Nanobody substitutions against a Pseudomonas aeruginosa GspH/FimT family protein

Target sequence: MSRATRDSLTSHLMAARASSIQNGVIIEVCGSGDGSTCSEEWHLGWFSRNDRSQQILARHENTSRTDIHWRGFDKRLRYLPNGTSPTGNGRFFECKDDRIEWQLVLNRQGRLRVAGKSENKKLSYLCSRR

Starting nanobody: QVQLVESGGALVQPGGSLRLSCAASGFTYPIDVPRWYRQAPGKEREWVAGMDVILNATSYEDSVKGRFTISRDDARNTVYLQMNSLKPEDTAVYYCNVLGPGSYWGQGTQVTVSS

All structures and binding effects described here were computed, and none was measured. Residues are numbered sequentially along each chain, not by an antibody scheme.

In the starting model, binder R35, Y37, W47, D52 and S59 gathered around the target loop carrying G72, F73 and D74. Binder V33 and L99 lay against target R71, while Y29, P30 and D32 of the binder's CDR1 met the helical target residue R129. Each candidate was made from the best design so far, the incumbent, and compared with it.

1. D32→Y in CDR1 with L55→Q in CDR2 gave a much poorer predicted binder. Binder D32 had formed a salt bridge with target R129, whereas L55 had only grazed target N89, G90 and R91. The candidate could not be placed reliably on the target. Loss of the salt bridge was a plausible cause, but the two substitutions were not separated.

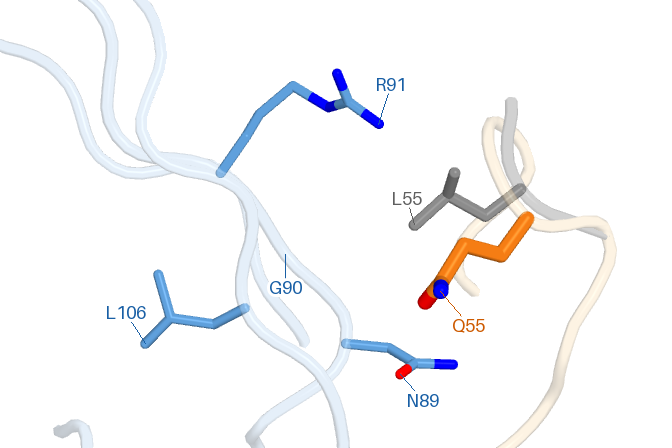
L55→Q laid onto the earlier pose, with the old side chain gray, the new one orange, and target N89, G90, R91 and L106 blue. Dashes in these pictures mark polar contacts in a single prediction; the text counts only contacts that most of the models share.

2. P101→D in CDR3 left predicted binding about the same, and the starting design stayed. The proline had rested on target R130, while the aspartate only brushed target E40, suggesting that the proline's contact contributed little.

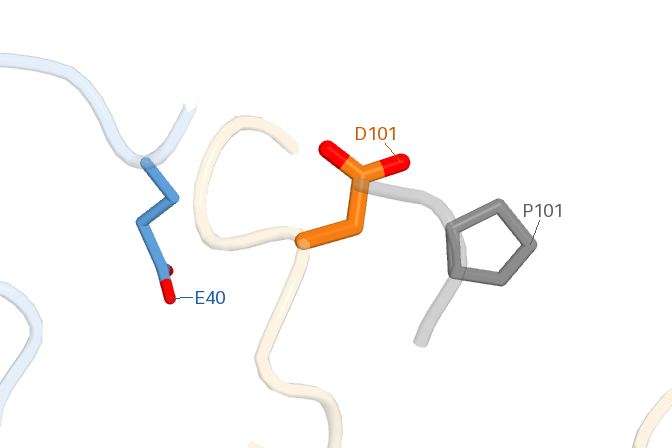
P101→D near target E40, with the old binder laid onto the new pose.

3. L55→E made a better predicted binder and became the incumbent. Where leucine had made little contact, glutamate formed a salt bridge with target R91, which apparently outweighed the nearby negative charge of target E119. Binder D52 also gained a hydrogen bond to target N89, and binder S59 settled against target R108.

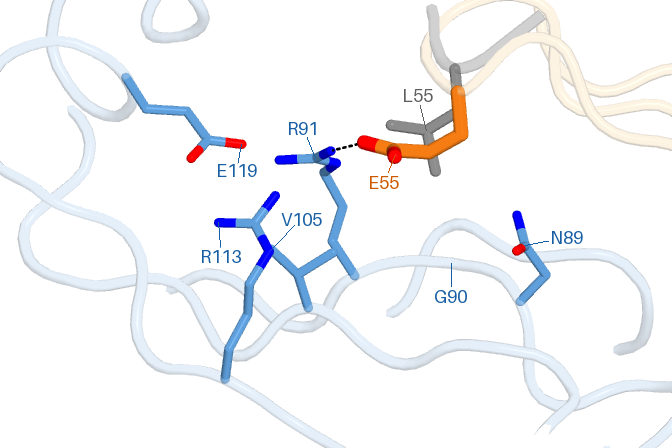
L55→E with target N89, G90, R91, V105, R113 and E119.

4. With T58→Y in CDR2, the candidate was neither a better nor a poorer predicted binder and was not kept. Both residues hydrogen-bonded to target R108 through their own backbone, a contact that needs no particular side chain.

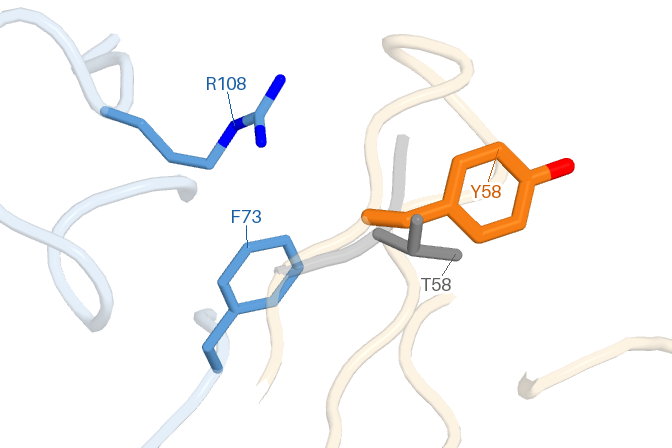
T58→Y with target F73 and R108.

5. D32→Y alone produced a far poorer predicted binder. In the incumbent, the aspartate had paired with target R71; with tyrosine, no dependable pose emerged. This substitution was thus damaging without L55→Q, probably because a bulky neutral ring could not replace a small acid among the target's arginines.

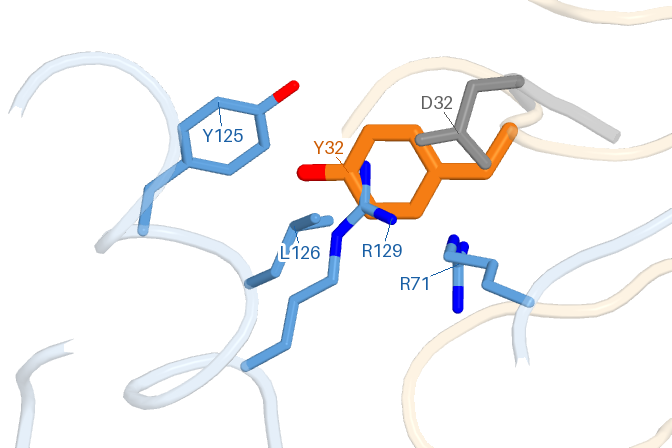
D32→Y laid onto the earlier pose, with target R71, Y125, L126 and R129.

6. T58→I yielded a comparable predicted binder, so the incumbent stood. The backbone hydrogen bond to target R108 survived again, and binder S59 lost its packing against that arginine at no evident cost.

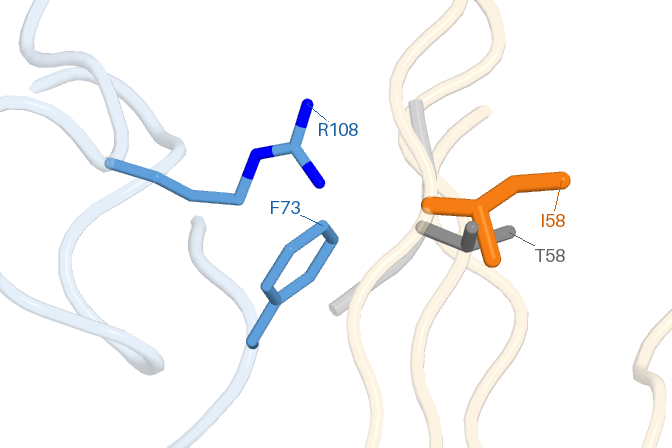
T58→I beside target F73 and R108.

7. R35→K in CDR1 was a better predicted binder and was carried forward. Arginine had formed a salt bridge with target E40, bonded to the backbone of target G72 and F73, and lain against F73 and D74. Lysine kept only the G72 bond and F73 packing. Binder Y37 replaced W47 in bonding to the target F73 backbone, and binder E55 reached target V105, but binder D52 and L99 lost their contacts with target N89 and R71, respectively. These exchanges did not readily explain the gain.

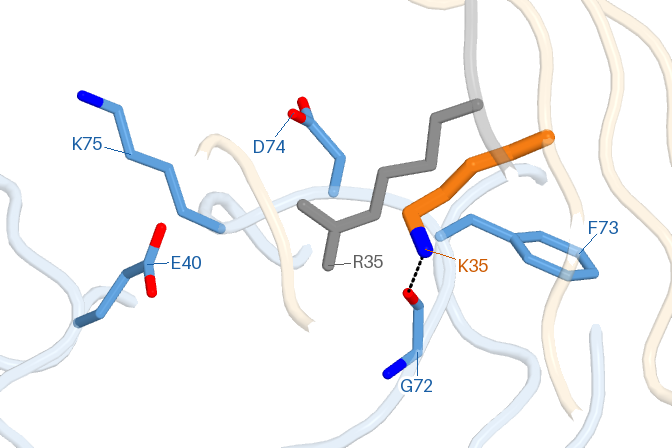
R35→K with target E40, G72, F73, D74 and K75.

8. Combining T28→W in CDR1 with E55→N resulted in a poorer predicted binder. Tryptophan lay against target S128 and R129, where threonine had made no lasting contact. Asparagine hydrogen-bonded to target R91, but gave up the glutamate's salt bridges to target R91 and R113 and its packing against V105. The lost charge may have dominated, though neither substitution was tested alone.

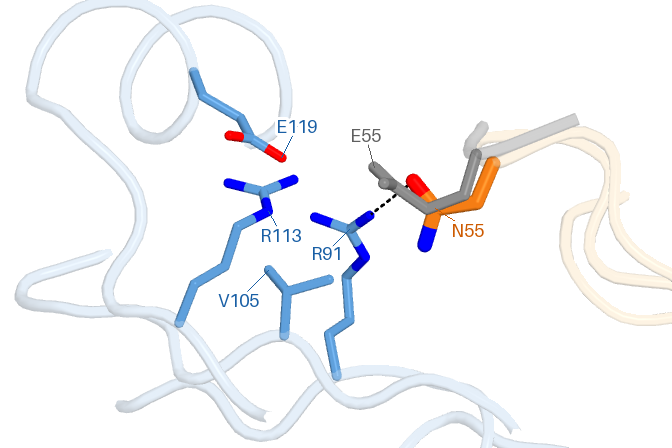
E55→N with target R91, V105, R113 and E119.

9. G50→S in CDR2 made a much poorer predicted binder. Glycine had scarcely met target F73, whereas serine pressed against it and bonded to its backbone. Binder W47 and D52 regained their hydrogen bonds, but Y37 lost its bond to target F73, and binder I54 and E55 lost packing against target R91 and V105, respectively. Even a small side chain here may have disturbed the surrounding fit.

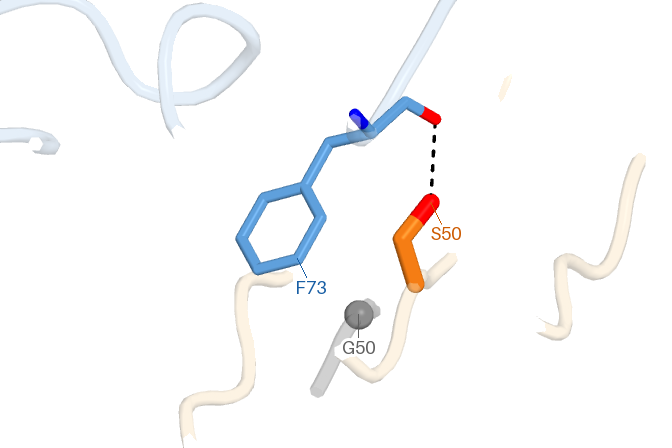
G50→S beside target F73.

10. K35→R together with D52→N in CDR2 gave a better predicted binder, the new incumbent. Arginine recovered its original contacts, including the salt bridge to target E40. Asparagine lay against target F73 as aspartate had, and added hydrogen bonds to the backbone of target R71 and N89. Binder Y37 and W47 gained bonds to the backbone of target K75 and F73, binder D32 switched from target R71 to R129, and binder V33 left target G72 and F73. This design differed from candidate 3 only by D52→N, so asparagine was favored alongside R35, plausibly because an amide can donate hydrogen bonds to backbone carbonyls and a carboxylate cannot.

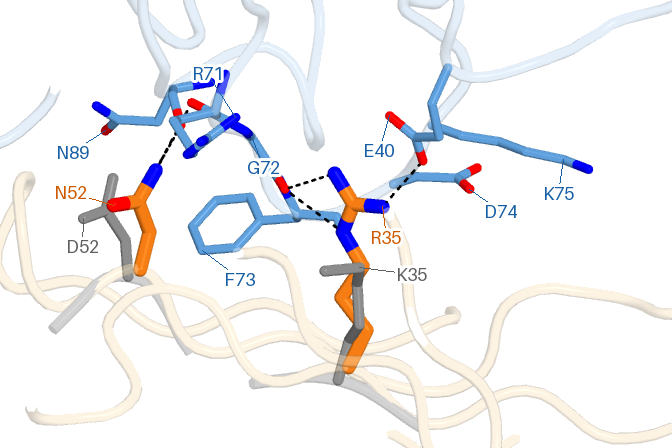
K35→R and D52→N with target E40, R71 to K75 and N89, the old binder laid onto the new pose.

11. A candidate carrying R35→S and, in CDR3, G100→W was a far poorer predicted binder. Serine held none of the arginine's contacts with target E40 or G72 to D74. Glycine's backbone bond to target R71 gave way to tryptophan packing there and bonding to the target W70 backbone. Binder Y37, W47 and N52 also lost bonds to the target backbone. Disruption around position 35 seemed a likely cause, although the tryptophan may have contributed.

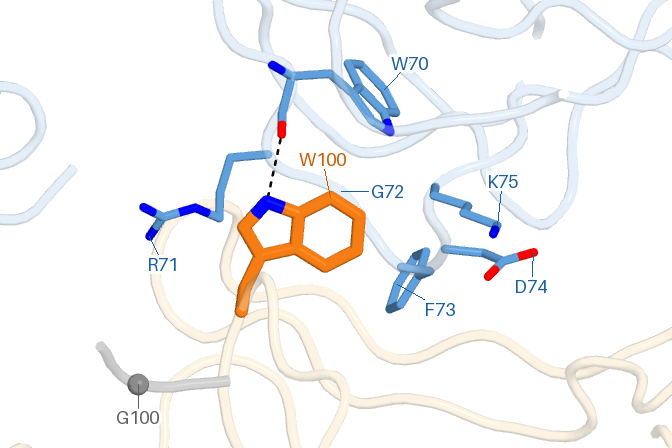
G100→W with target W70 to K75, the old binder laid onto the new pose.

12. E55→I led to a poorer predicted binder. Glutamate had lain along target N89 and G90 and paired with R91; isoleucine kept only the N89 contact. Binder N52 also lost its bond to target R71. New packing by binder R35 on target K75 and binder I54 on target L123 apparently did not compensate.

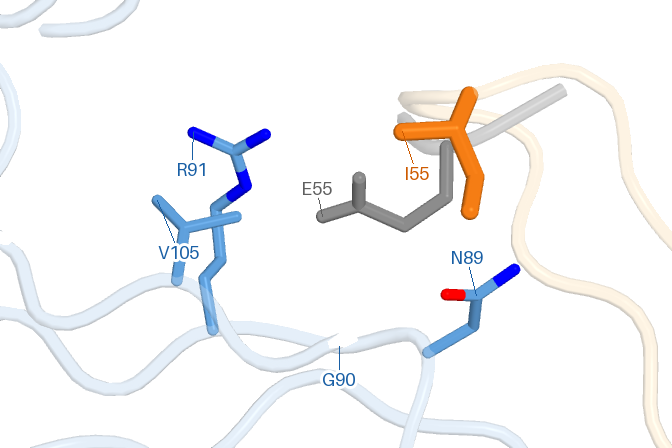
E55→I with target N89, G90, R91 and V105.

13. E55→Y was also a poorer predicted binder. Tyrosine preserved the packing against target N89 and G90 and hydrogen-bonded to R91 and the G90 backbone, while binder I54 exchanged target R71 for L123. Neutral hydrogen bonds seemed an inadequate replacement for the salt bridge.

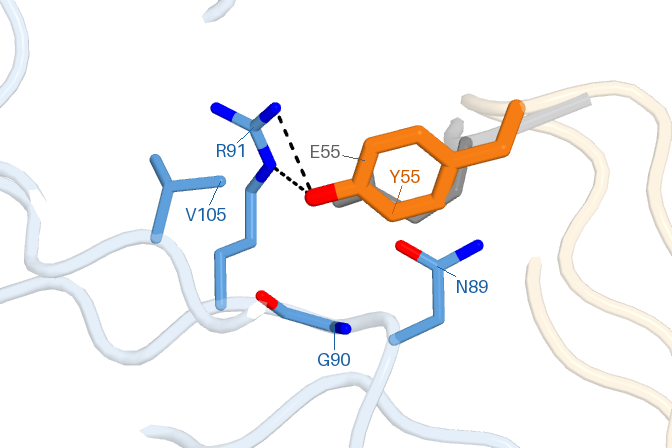
E55→Y beside target N89, G90, R91 and V105.

14. Pairing N52→D with N56→G in CDR2 produced a much poorer predicted binder. Aspartate still touched target F73 and bonded to N89, but lacked the asparagine's bonds to the target backbone, and binder I54 came away from target R71 and L126. Position 56 had no stable contact before or after. The result agreed with candidate 10, though glycine could also have loosened the loop.

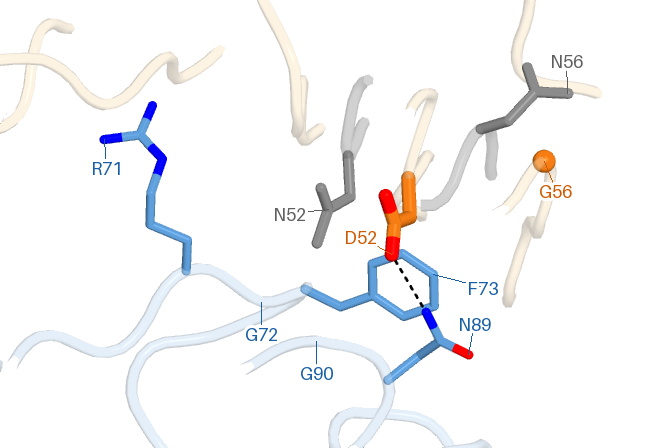
N52→D and N56→G with target R71, G72, F73, N89 and G90.

15. P101→R made no appreciable difference to predicted binding and was not retained. Arginine lay against target R130 as proline had. With either charge tolerated, this position appeared to matter little.

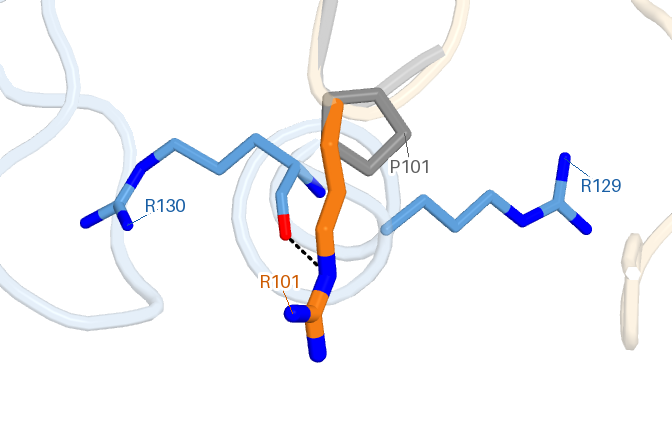
P101→R with target R129 and R130.

16. After D32→L, the nanobody was a far poorer predicted binder. The acid that had paired with target R129 was gone, and the candidate's placement was uncertain. As with tyrosine, the likely cause was a missing negative charge beside a basic surface.

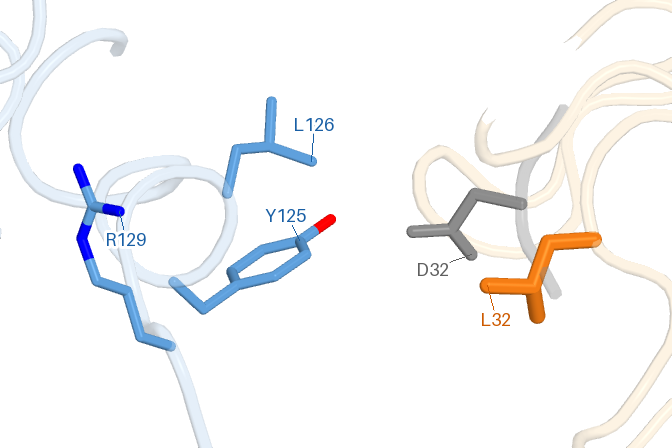
D32→L with target Y125, L126 and R129.

17. E55→L gave a much poorer predicted binder. Leucine touched target N89 but lost the G90 contact and R91 salt bridge. Binder N52 lost its bond to target R71, and binder I54 its packing against target R71 and R91. The I54 losses might explain why leucine fared worse than isoleucine.

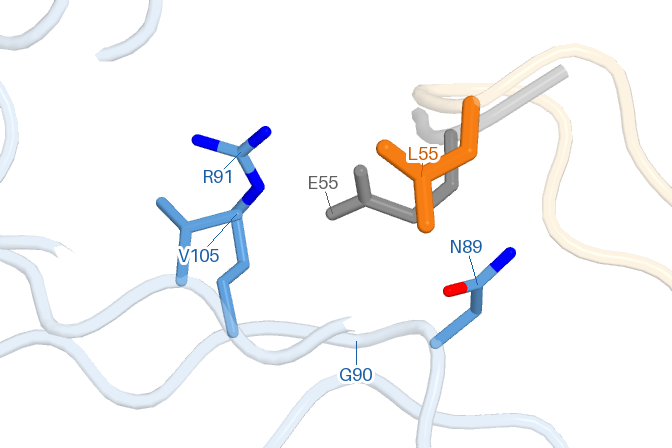
E55→L near target N89, G90, R91 and V105.

18. G50→V with L99→R in CDR3 was a far poorer predicted binder. Valine pressed against target F73, which glycine had only grazed, while binder R35 lost contacts with target E40, G72 and F73. The new arginine gave up leucine's packing against target R71 and hardly reached E40. Crowding at position 50 would fit candidate 9, but repulsion between binder R99 and target R71 was also possible.

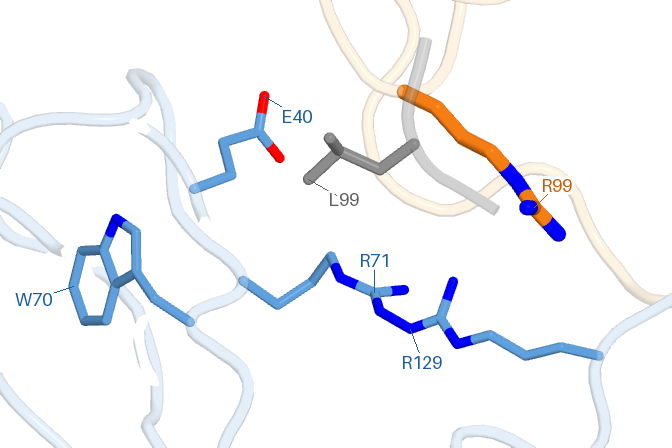
L99→R with target E40, W70, R71 and R129.

The best design was candidate 10, which differed from the start by D52→N and L55→E. It was a far better predicted binder than the starting nanobody, with a confidently modelled interface.

Final nanobody: QVQLVESGGALVQPGGSLRLSCAASGFTYPIDVPRWYRQAPGKEREWVAGMNVIENATSYEDSVKGRFTISRDDARNTVYLQMNSLKPEDTAVYYCNVLGPGSYWGQGTQVTVSS

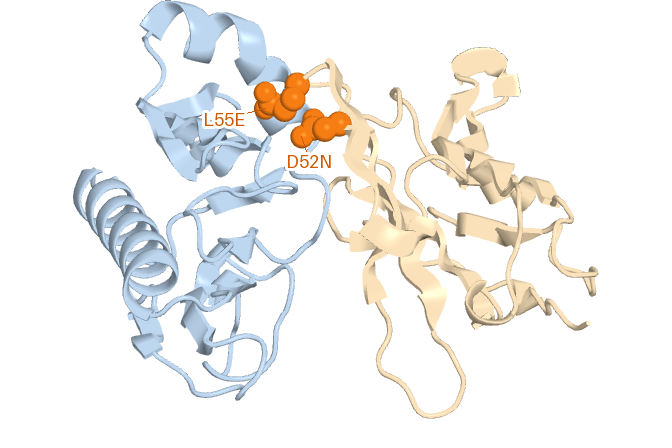
The final complex, with the target pale blue, the binder pale orange, and side chains that differ from the start as orange spheres.

The predictions favored a binder that met the target's arginines with acids and its exposed loop backbone with hydrogen-bond donors. That meant aspartate at binder position 32 for target R129 or R71, glutamate at 55 for target R91, and asparagine at 52 for the backbone of target R71 and N89. A long basic side chain suited position 35: lysine ranked above arginine alongside D52 but was never tried with N52. Binder Y37, W47 and S59 surrounded the target F73 loop and binder I54 lay against target R71, R91 and L126, although none of these binder residues was varied. Positions 58 and 101 tolerated the changes tried, without benefit. The predictions disfavored neutral replacements at 32 or 55 and added bulk in place of binder G50, even where the new side chain made contacts of its own.